# Nanobody variants against a bacterial ryanodine receptor

The target is the bacterial ryanodine receptor Ryr, possibly a single domain of it: MGATTRDRPPEPGSGGAAAYIPRPIDTAGVEVPPGVSELTELLARNTHENWAAGRLADGWRWGPVRDDERREHPCLVPYDELPEEEREYDRRTALETVRTLLALGYRIVKP

The starting binder is a nanobody, numbered sequentially along its chain rather than by an antibody scheme: QVQLVESGGGLVQAGGSLRLSCAASGFMGSILYLAWFRRAPGKEREFVAAINKPGGRTFYTDSVKGRFTISRDHAKNTVSLQMNSLRPEDTAVYYCAAIEVINKGGPPTVYWGQGTRVTVSA

Backbone model:
């Protein structure tokens, strides 16, 4: 009883597993101050730069196609050289993080 | 969906030049590179050159540096490979490729053209 072995793996296509339903924090009523909203591009860029620095520190280098065995990644380039869809994803993520902080009752001030 | 059509392959003597072209069409918003790969008989496909679609920075495998130049046609959605000082070991089928990235961590997606044959005679 209580074994953690894989004696009952999930069955593909069974239809018995509950579907995952995401429930993000409700930020619909949040207004982002103009000074903070102007930081969205900077925050998106910084997220990419931190990701890239971490990859390089872990021995990853540029390659034209992602290859985990060789530790090569095509996005090890400056943020401005990423495709627009990739940059937009980073911008939306950064903005939603800010909106979540505001929805949770925090304030963002620049001293 | 991205579609790629290559042209410009052929037979050329060693030391000669050849220009390959690739017309790209379809949605390009997630495309990071337009690139050329090649496959010599009995070998695996290998990277030759790439151009970063947003910024235009170029990348080359060592064996072609100084001899090959990848470029884009600003008037059309076309990428070209100028191949100078050709050698018999450059003989291969050359493939245009579009390298798509979504969410950095996603599986790699490469759209391939049909290939164009380049034969370099001694």
């Amino acid at each position: 009883m209580g074994a953690t072995t894989r004696d009952r793996p999930p069955e593909p296509g069974s239809g018995g597993a509950a579907a995952y339903i995401p429930r993000p924090i409700d930020t619909a009523g949040v207004e982002v101050p103009p000074g903070v909203s102007e930081l969205t591009e900077l925050l998106a860029r910084n997220t990419h730069e931190n990701w890239a620095a971490g990859r390089l520190a872990d021995g990853w280098r540029w390659g034209p196609v992602r290859d985990d065995e060789r530790r090569e990644h095509p996005c090890l380039v400056p943020y401005d050289e990423l495709p627009e869809e990739e940059r937009e994803y980073d911008r939306r993520t950064a903005l939603e993080t800010v909106r979540t902080l505001l929805a949770l009752g925090y304030r963002i001030v620049k001293p | 969906q991205v579609q790629l059509v290559e042209s410009g392959g052929g037979l050329v003597q060693a030391g000669g030049s050849l220009r390959l072209s690739c017309a790209a069409s379809g949605f390009m918003g997630s495309i990071l590179y337009l690139a050329w790969f090649r496959r010599a008989p009995g070998k695996e496909r290998e990277f030759v050159a790439a151009i970063n679609k947003p910024g235009g920075r170029t990348f080359y495998t060592d064996s072609v540096k100084g001899r090959f130049t990848i470029s884009r046609d600003h008037a059309k959605n076309t990428v070209s490979l100028q191949m100078n000082s050709l050698r018999p070991e450059d003989t291969a089928v050359y493939y245009c490729a579009a390298i798509e990235v979504i969410n950095k961590g996603g599986p790699p997606t490469v759209y391939w053209g049909q290939g164009t044959r380049v034969t370099v005679s001694a």

All structures and binding effects here are computed rather than measured, so they may be mistaken.

1. What happens when the binder takes R57→G in CDR2 together with N103→Y in CDR3? The variant scores below the starting design. Binder R57 lies against target E81 and forms a salt bridge with it, whereas glycine offers only a backbone hydrogen bond. At position 103, tyrosine does much what asparagine does, touching target Y89 and hydrogen bonding through the backbone to target E86. The lost charge pair is a plausible cause, although the two substitutions are not tested separately. The starting design remains the current lead.

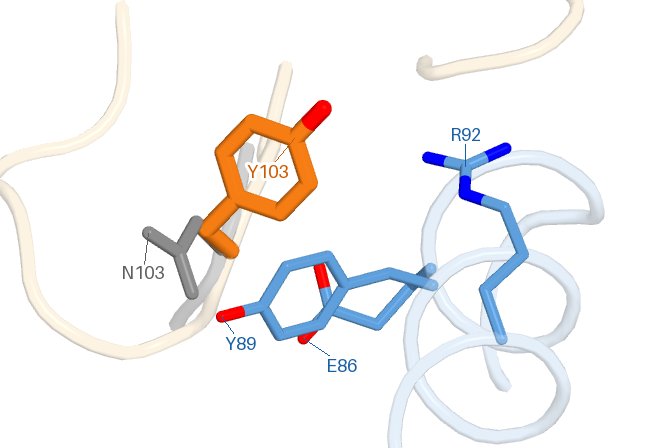
Binder N103→Y, with the old side chain in gray, the new one in orange and target E86, Y89 and R92 in blue. Each close-up shows one of several predicted models, with close polar atoms joined by dashes; only those that persist from model to model count as bonds in the text.

2. How does the binder respond to I31→Y in CDR1? This substitution is expected to reduce affinity. The isoleucine only grazes target P83, and with tyrosine in its place the binder has no reliably predicted position on the target. So small a contact hardly explains the loss. Perhaps the larger ring disturbs the shape of the binder's own loop. I31 is kept.

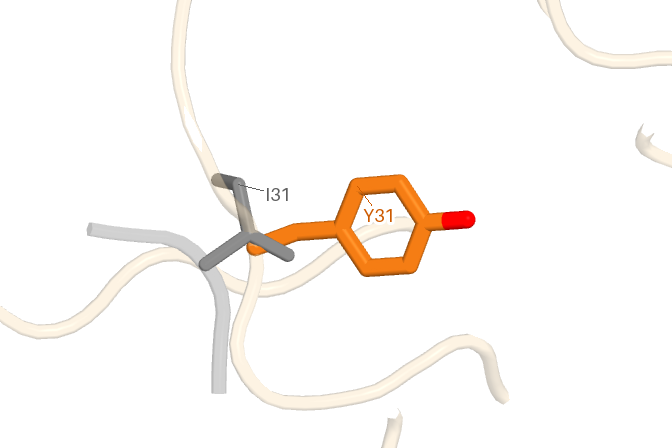
Binder I31→Y, with no target residue near enough to be drawn.

3. Suppose R57→Q is paired with I99→P in CDR3: what follows? The modelled interaction gets much weaker. In the current lead, R57 pairs with target E81 and I99 rests against target P64 and V65, but the variant cannot be placed with confidence. Glutamine lacks the positive charge that complements a glutamate, while proline removes a branched hydrophobic side chain and restricts the backbone. Either could be responsible, and neither is carried forward.

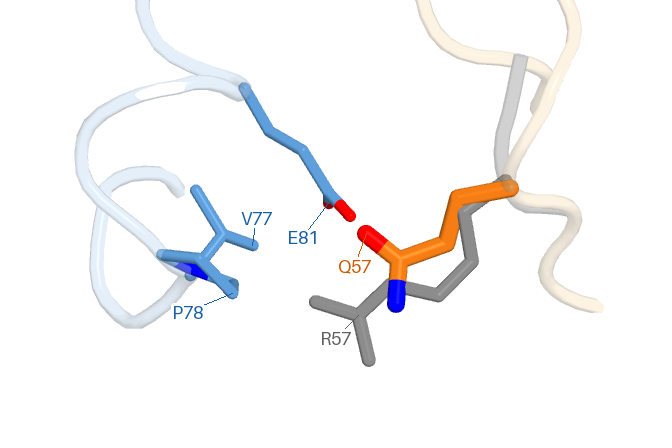
Binder R57→Q near target V77, P78 and E81, with the variant laid onto the earlier design's pose.

4. What do two CDR1 substitutions, G29→I and Y33→R, do together? They score far below the current lead. Binder G29 makes a backbone-to-backbone hydrogen bond with target E85, and Y33 sits against target W62 and P74, hydrogen bonding to W62 and to the backbone of P74. No trustworthy arrangement emerges for the variant. Isoleucine may resist a backbone shape that glycine adopts easily, or a charged arginine may suit the largely nonpolar tryptophan and proline poorly. Both are set aside.

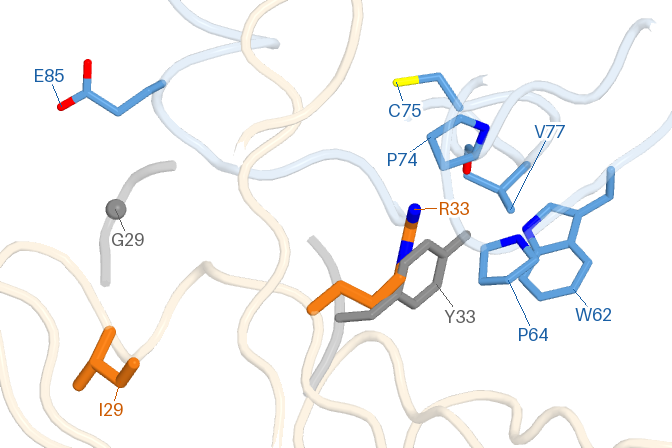
Binder Y33→R and G29→I, laid onto the earlier design's pose, with target W62, P64, P74, C75, V77 and E85.

5. What comes of exchanging one hydrophobic residue for another, with F59→I in CDR2? Predicted affinity falls sharply. The ring of binder F59 lies against target W62, and with isoleucine the predicted complex becomes uncertain. Because this substitution is made alone, the loss belongs to position 59. A reasonable inference is that hydrophobicity is not enough here: a flat aromatic ring can cover a tryptophan in a way that a shorter, branched chain cannot. The current lead keeps F59.

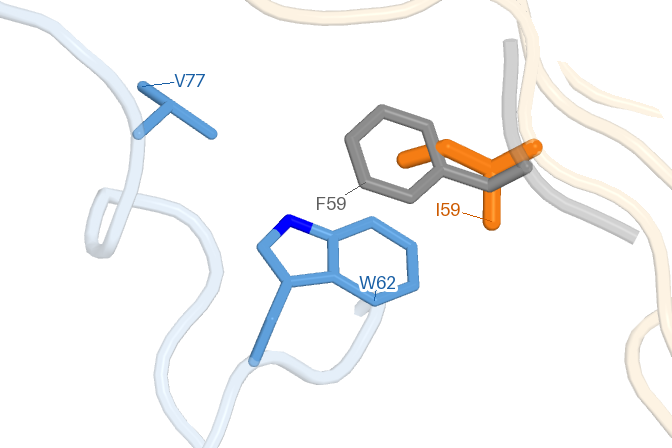
Binder F59→I beside target W62 and V77.

6. Where does a variant with R57→Y and N103→V stand? It scores far below the current lead, which stays as it is. Tyrosine cannot reproduce the salt bridge from R57 to target E81, and valine puts a branched, nonpolar group where N103 meets target Y89 and makes a backbone hydrogen bond to E86. The new contacts are unknown, since the variant's placement is unreliable. Every replacement of R57 so far accompanies a loss, which suggests that its charge matters, but each comes with a second substitution.

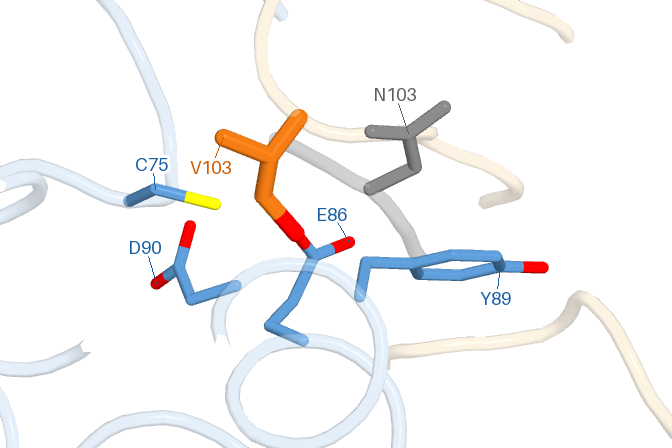
Binder N103→V with target C75, E86, Y89 and D90.

7. And if Y33→N in CDR1 is combined with P108→I in CDR3? The pair is expected to enhance affinity greatly. Binder N33 gives up the tyrosine's hydrogen bonds and packing, and only brushes target W62. Meanwhile, position 108 moves from target V65 to target R66 and P74. Elsewhere, binder P54, I99 and N103 lose touch with target L82, P64 and Y89, respectively, so contacts can be lost even as a design improves. Isoleucine may give a better nonpolar fit at P74, with the smaller residue at 33 leaving room for it, but neither substitution can take the credit alone. This variant becomes the current lead.

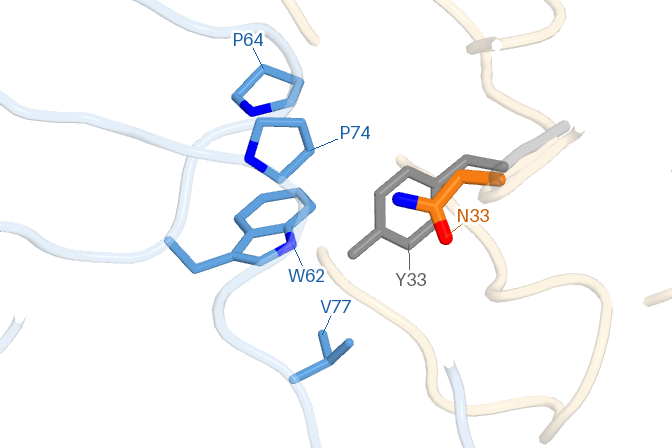
Binder Y33→N with target W62, P64, P74 and V77.

8. How much difference do two small changes make, S30→G in CDR1 and G106→A in CDR3? The modelled interaction becomes much weaker. Position 30 skims target P83 and E85 both before and after, while A106 loses the glycine's faint contact with target R66. Farther away, binder G29 loses its backbone hydrogen bond to target E85, and binder N52 stops packing against target E81 and changes how it hydrogen bonds to it. New contacts from binder A50 to target W62 and from R57 to target P78 do not make up the difference. Adding or removing a glycine alters the shapes a loop can take, which may be why the effects spread. Neither substitution is kept.

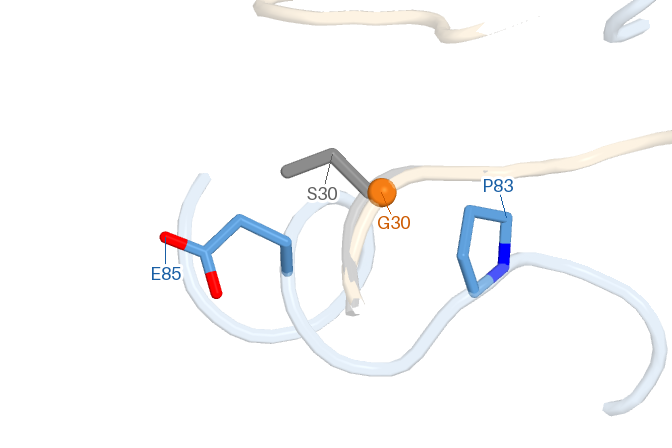
Binder S30→G near target P83 and E85.

9. What does P54→R in CDR2 do on its own? It leaves predicted affinity about the same. Like the proline, the arginine touches target E81, and it adds a hydrogen bond to the backbone of target D80 and a contact with target R87. Binder S30 and R57 also settle against target E85 and P78, respectively. However, R54 brings its positive charge close to that of R87, and repulsion may cancel what the added contacts offer. The current lead is unchanged.

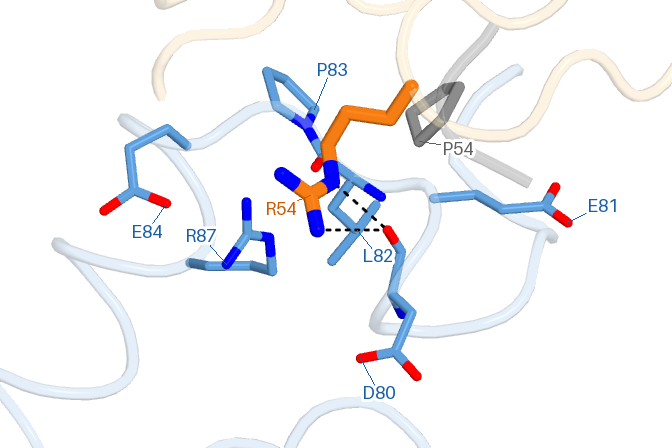
Binder P54→R among target D80, E81, L82, P83, E84 and R87.

10. What about the neighbouring position, with G55→L? This variant scores above the current lead and takes its place. Glycine scarcely reaches target E81, whereas leucine lies against both D80 and E81 of the target. Why would a nonpolar side chain suit two acids? Their charges sit at the tips, and the carbon atoms nearer the backbone still offer a surface to pack against. Covering that surface is a likely source of the gain, which here belongs to a single substitution.

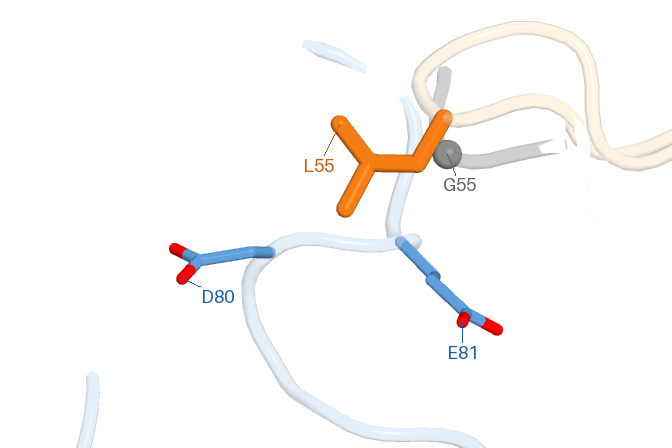
Binder G55→L beside target D80 and E81.

11. How do L32→M in CDR1 and V101→H in CDR3 fare together? They are expected to reduce affinity substantially. Methionine keeps the leucine's contacts with target P74, C75 and P83 and adds L82. Histidine keeps the valine's contact with target C75, and also touches and hydrogen bonds to target H73. Binder N103 and K104 gain interactions too, so the contacts do not explain the result. Crowding around C75, or the cost of burying a polar ring, is possible. L32 and V101 stay.

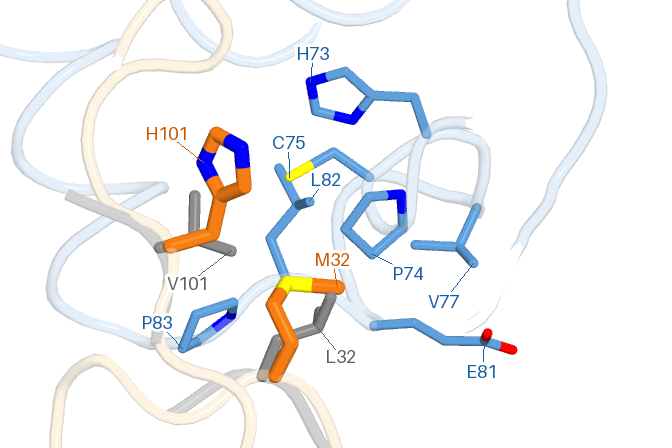
Binder L32→M and V101→H with target H73, P74, C75, V77, E81, L82 and P83.

12. What happens when P54→R returns, now alongside G105→H in CDR3? The modelled interaction gets stronger. R54 trades the proline's contact with target E81 for a hydrogen bond to the backbone of D80, and again lies against the like-charged target R87. H105 preserves the backbone hydrogen bond to target R66 and adds a ring that rests on target W51. Binder S30, I99 and N103 also gain contacts with target E85, P74 and Y89, respectively. Since P54→R alone makes little difference, the histidine is the likelier contributor, although that earlier comparison lacks L55 and G105→H is not tested by itself. Both substitutions enter the current lead.

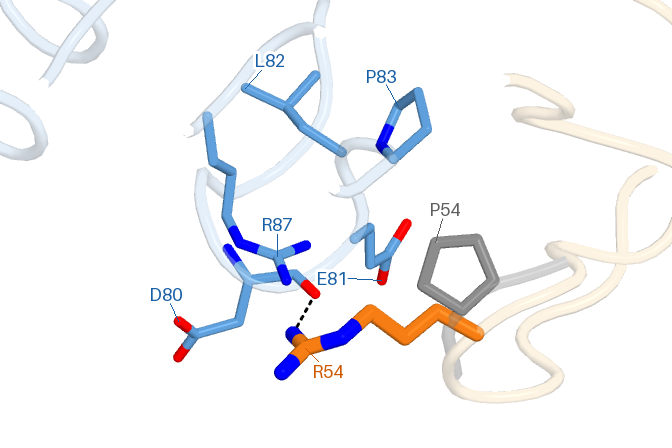
Binder P54→R with target D80, E81, L82, P83 and R87.

13. What is the effect of L32→V with N103→E? The variant scores far below the current lead. Binder L32 spans target P74, C75 and P83, but the shorter valine reaches only P83. E103 stays against target Y89 and adds a hydrogen bond to it, while the adjacent binder K104 loses its packing against target H48. Contacts also appear from binder A50 to target W62 and from binder T109 and Y111 to target R6, suggesting a shifted binder. The cause could be lost nonpolar packing, or a new negative charge near the acidic target residues E86 and D90. The pair is dropped.

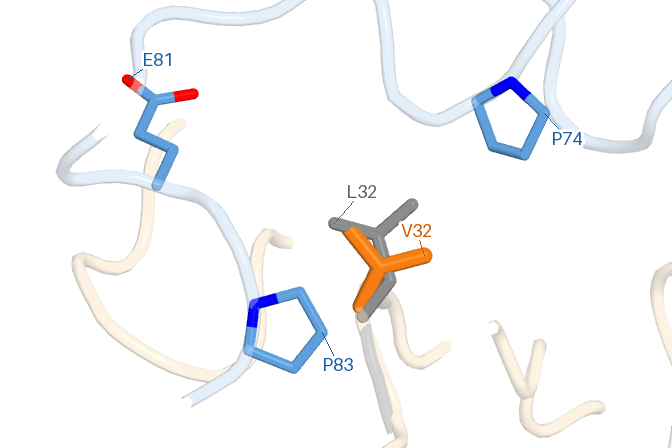
Binder L32→V near target P74, E81 and P83, with the old binder laid onto the new pose.

14. If L55→G restores one glycine while G106→L replaces another, what is the net result? Expected affinity hardly moves. G55 gives up the leucine's packing against target D80 and E81, and L106 makes the same backbone hydrogen bond to target R66 as the glycine. Binder R54 gains a contact with target E81 and a hydrogen bond to the backbone of L82, and N103 gains a hydrogen bond to target Y89, while I99 leaves target P74. These adjustments may offset the loss of L55, but the two substitutions cannot be disentangled. The current lead retains L55 and G106.

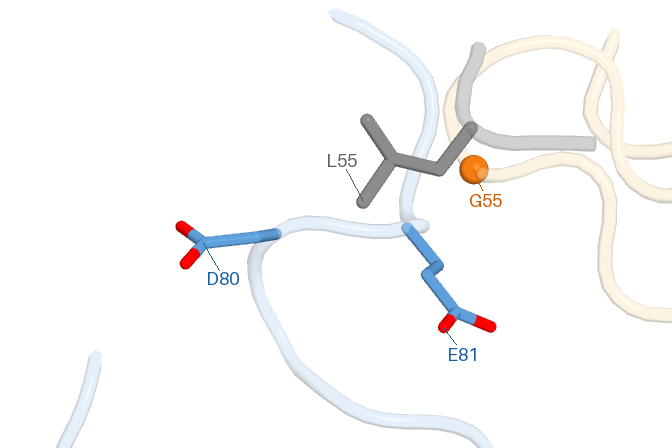
Binder L55→G beside target D80 and E81.

15. How does a shorter, uncharged side chain compare, with R54→N? The variant scores about level with the current lead. Asparagine hydrogen bonds to the backbone of target L82 instead of D80, and it gives up both the contact with target R87 and the nearby like charge. With proline, arginine and asparagine performing similarly in their direct comparisons, position 54 appears tolerant. R54 stays in place.

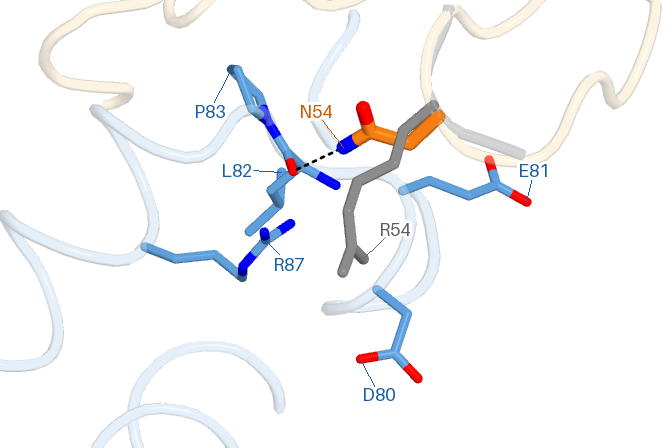
Binder R54→N with target D80, E81, L82, P83 and R87.

16. What do I31→F and F59→Y do in combination? The modelled interaction gets weaker. Phenylalanine at 31 only grazes target P83, as isoleucine does, and tyrosine at 59 still lies against target W62. Binder L32 even gains a contact with target L82, so the contacts offer no clear explanation. The result echoes I31→Y and may mean that position 31 accommodates aromatic rings poorly, though the added hydroxyl at 59 could also carry a cost. Neither substitution is adopted.

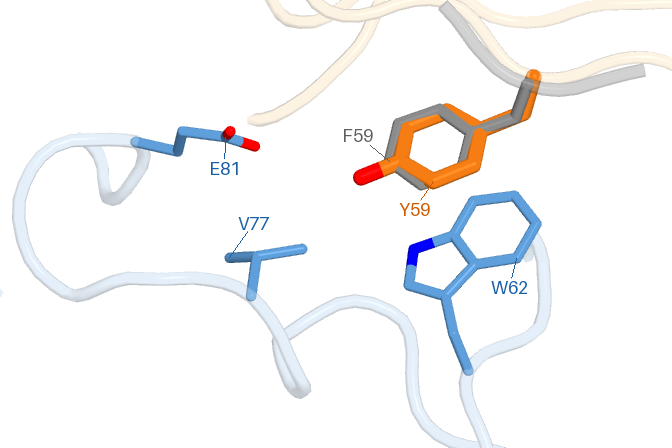
Binder F59→Y with target W62, V77 and E81.

The best design overall is variant 12, which carries Y33→N, P54→R, G55→L, G105→H and P108→I. It scores far above the starting design, and its interface is predicted with confidence. Its sequence is: QVQLVESGGGLVQAGGSLRLSCAASGFMGSILNLAWFRRAPGKEREFVAAINKRLGRTFYTDSVKGRFTISRDHAKNTVSLQMNSLRPEDTAVYYCAAIEVINKHGPITVYWGQGTRVTVSA

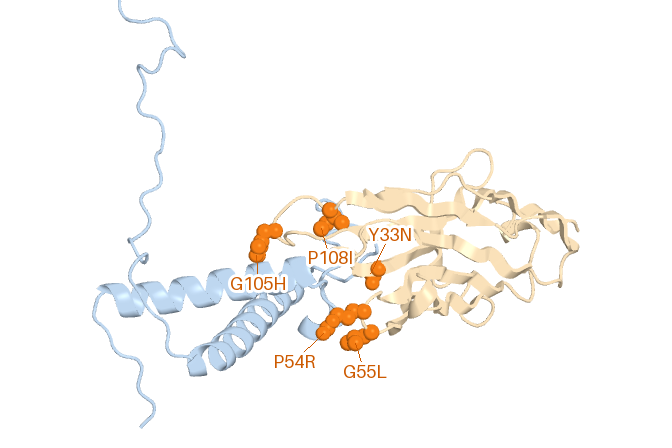
The whole final complex, with the target in pale blue, the binder in pale orange and the side chains that differ from the start as orange spheres.

What, then, does this target want from a binder? The predictions favor well-fitted nonpolar side chains over the target loop running from W62 to C75. Binder F59 and framework F47 meet target W62, framework F37 and F47 meet P64, and L32, I99, V101 and I108 gather around P74 and C75. The clearest single-position evidence is for an aromatic ring at 59, where isoleucine fares far worse than phenylalanine. Isoleucine at 108 and the small asparagine at 33 are favored as a pair.

Along the target's acidic stretch, the predictions favor positive charge supported by packing. Binder R57 pairs with target E81, N52 hydrogen bonds to that residue's backbone, and L55 covers D80 and E81. Binder K104 forms salt bridges with target E86 and D90 and hydrogen bonds to H48. It looks central, although no variant tests it. Next to it, a histidine at 105 reaches target W51, while the backbone at 105 and 106 holds target R66. Position 54 leaves room for choice.

The predictions disfavor aromatic rings at 31 and, with the caution that these changes come in pairs, variants that remove the charge at 57, resize L32 or V101, put proline at 99, replace N103 or alter G29 or S30. Added contacts alone are a poor guide against this target, where the shape and charge of each side chain appear to matter more.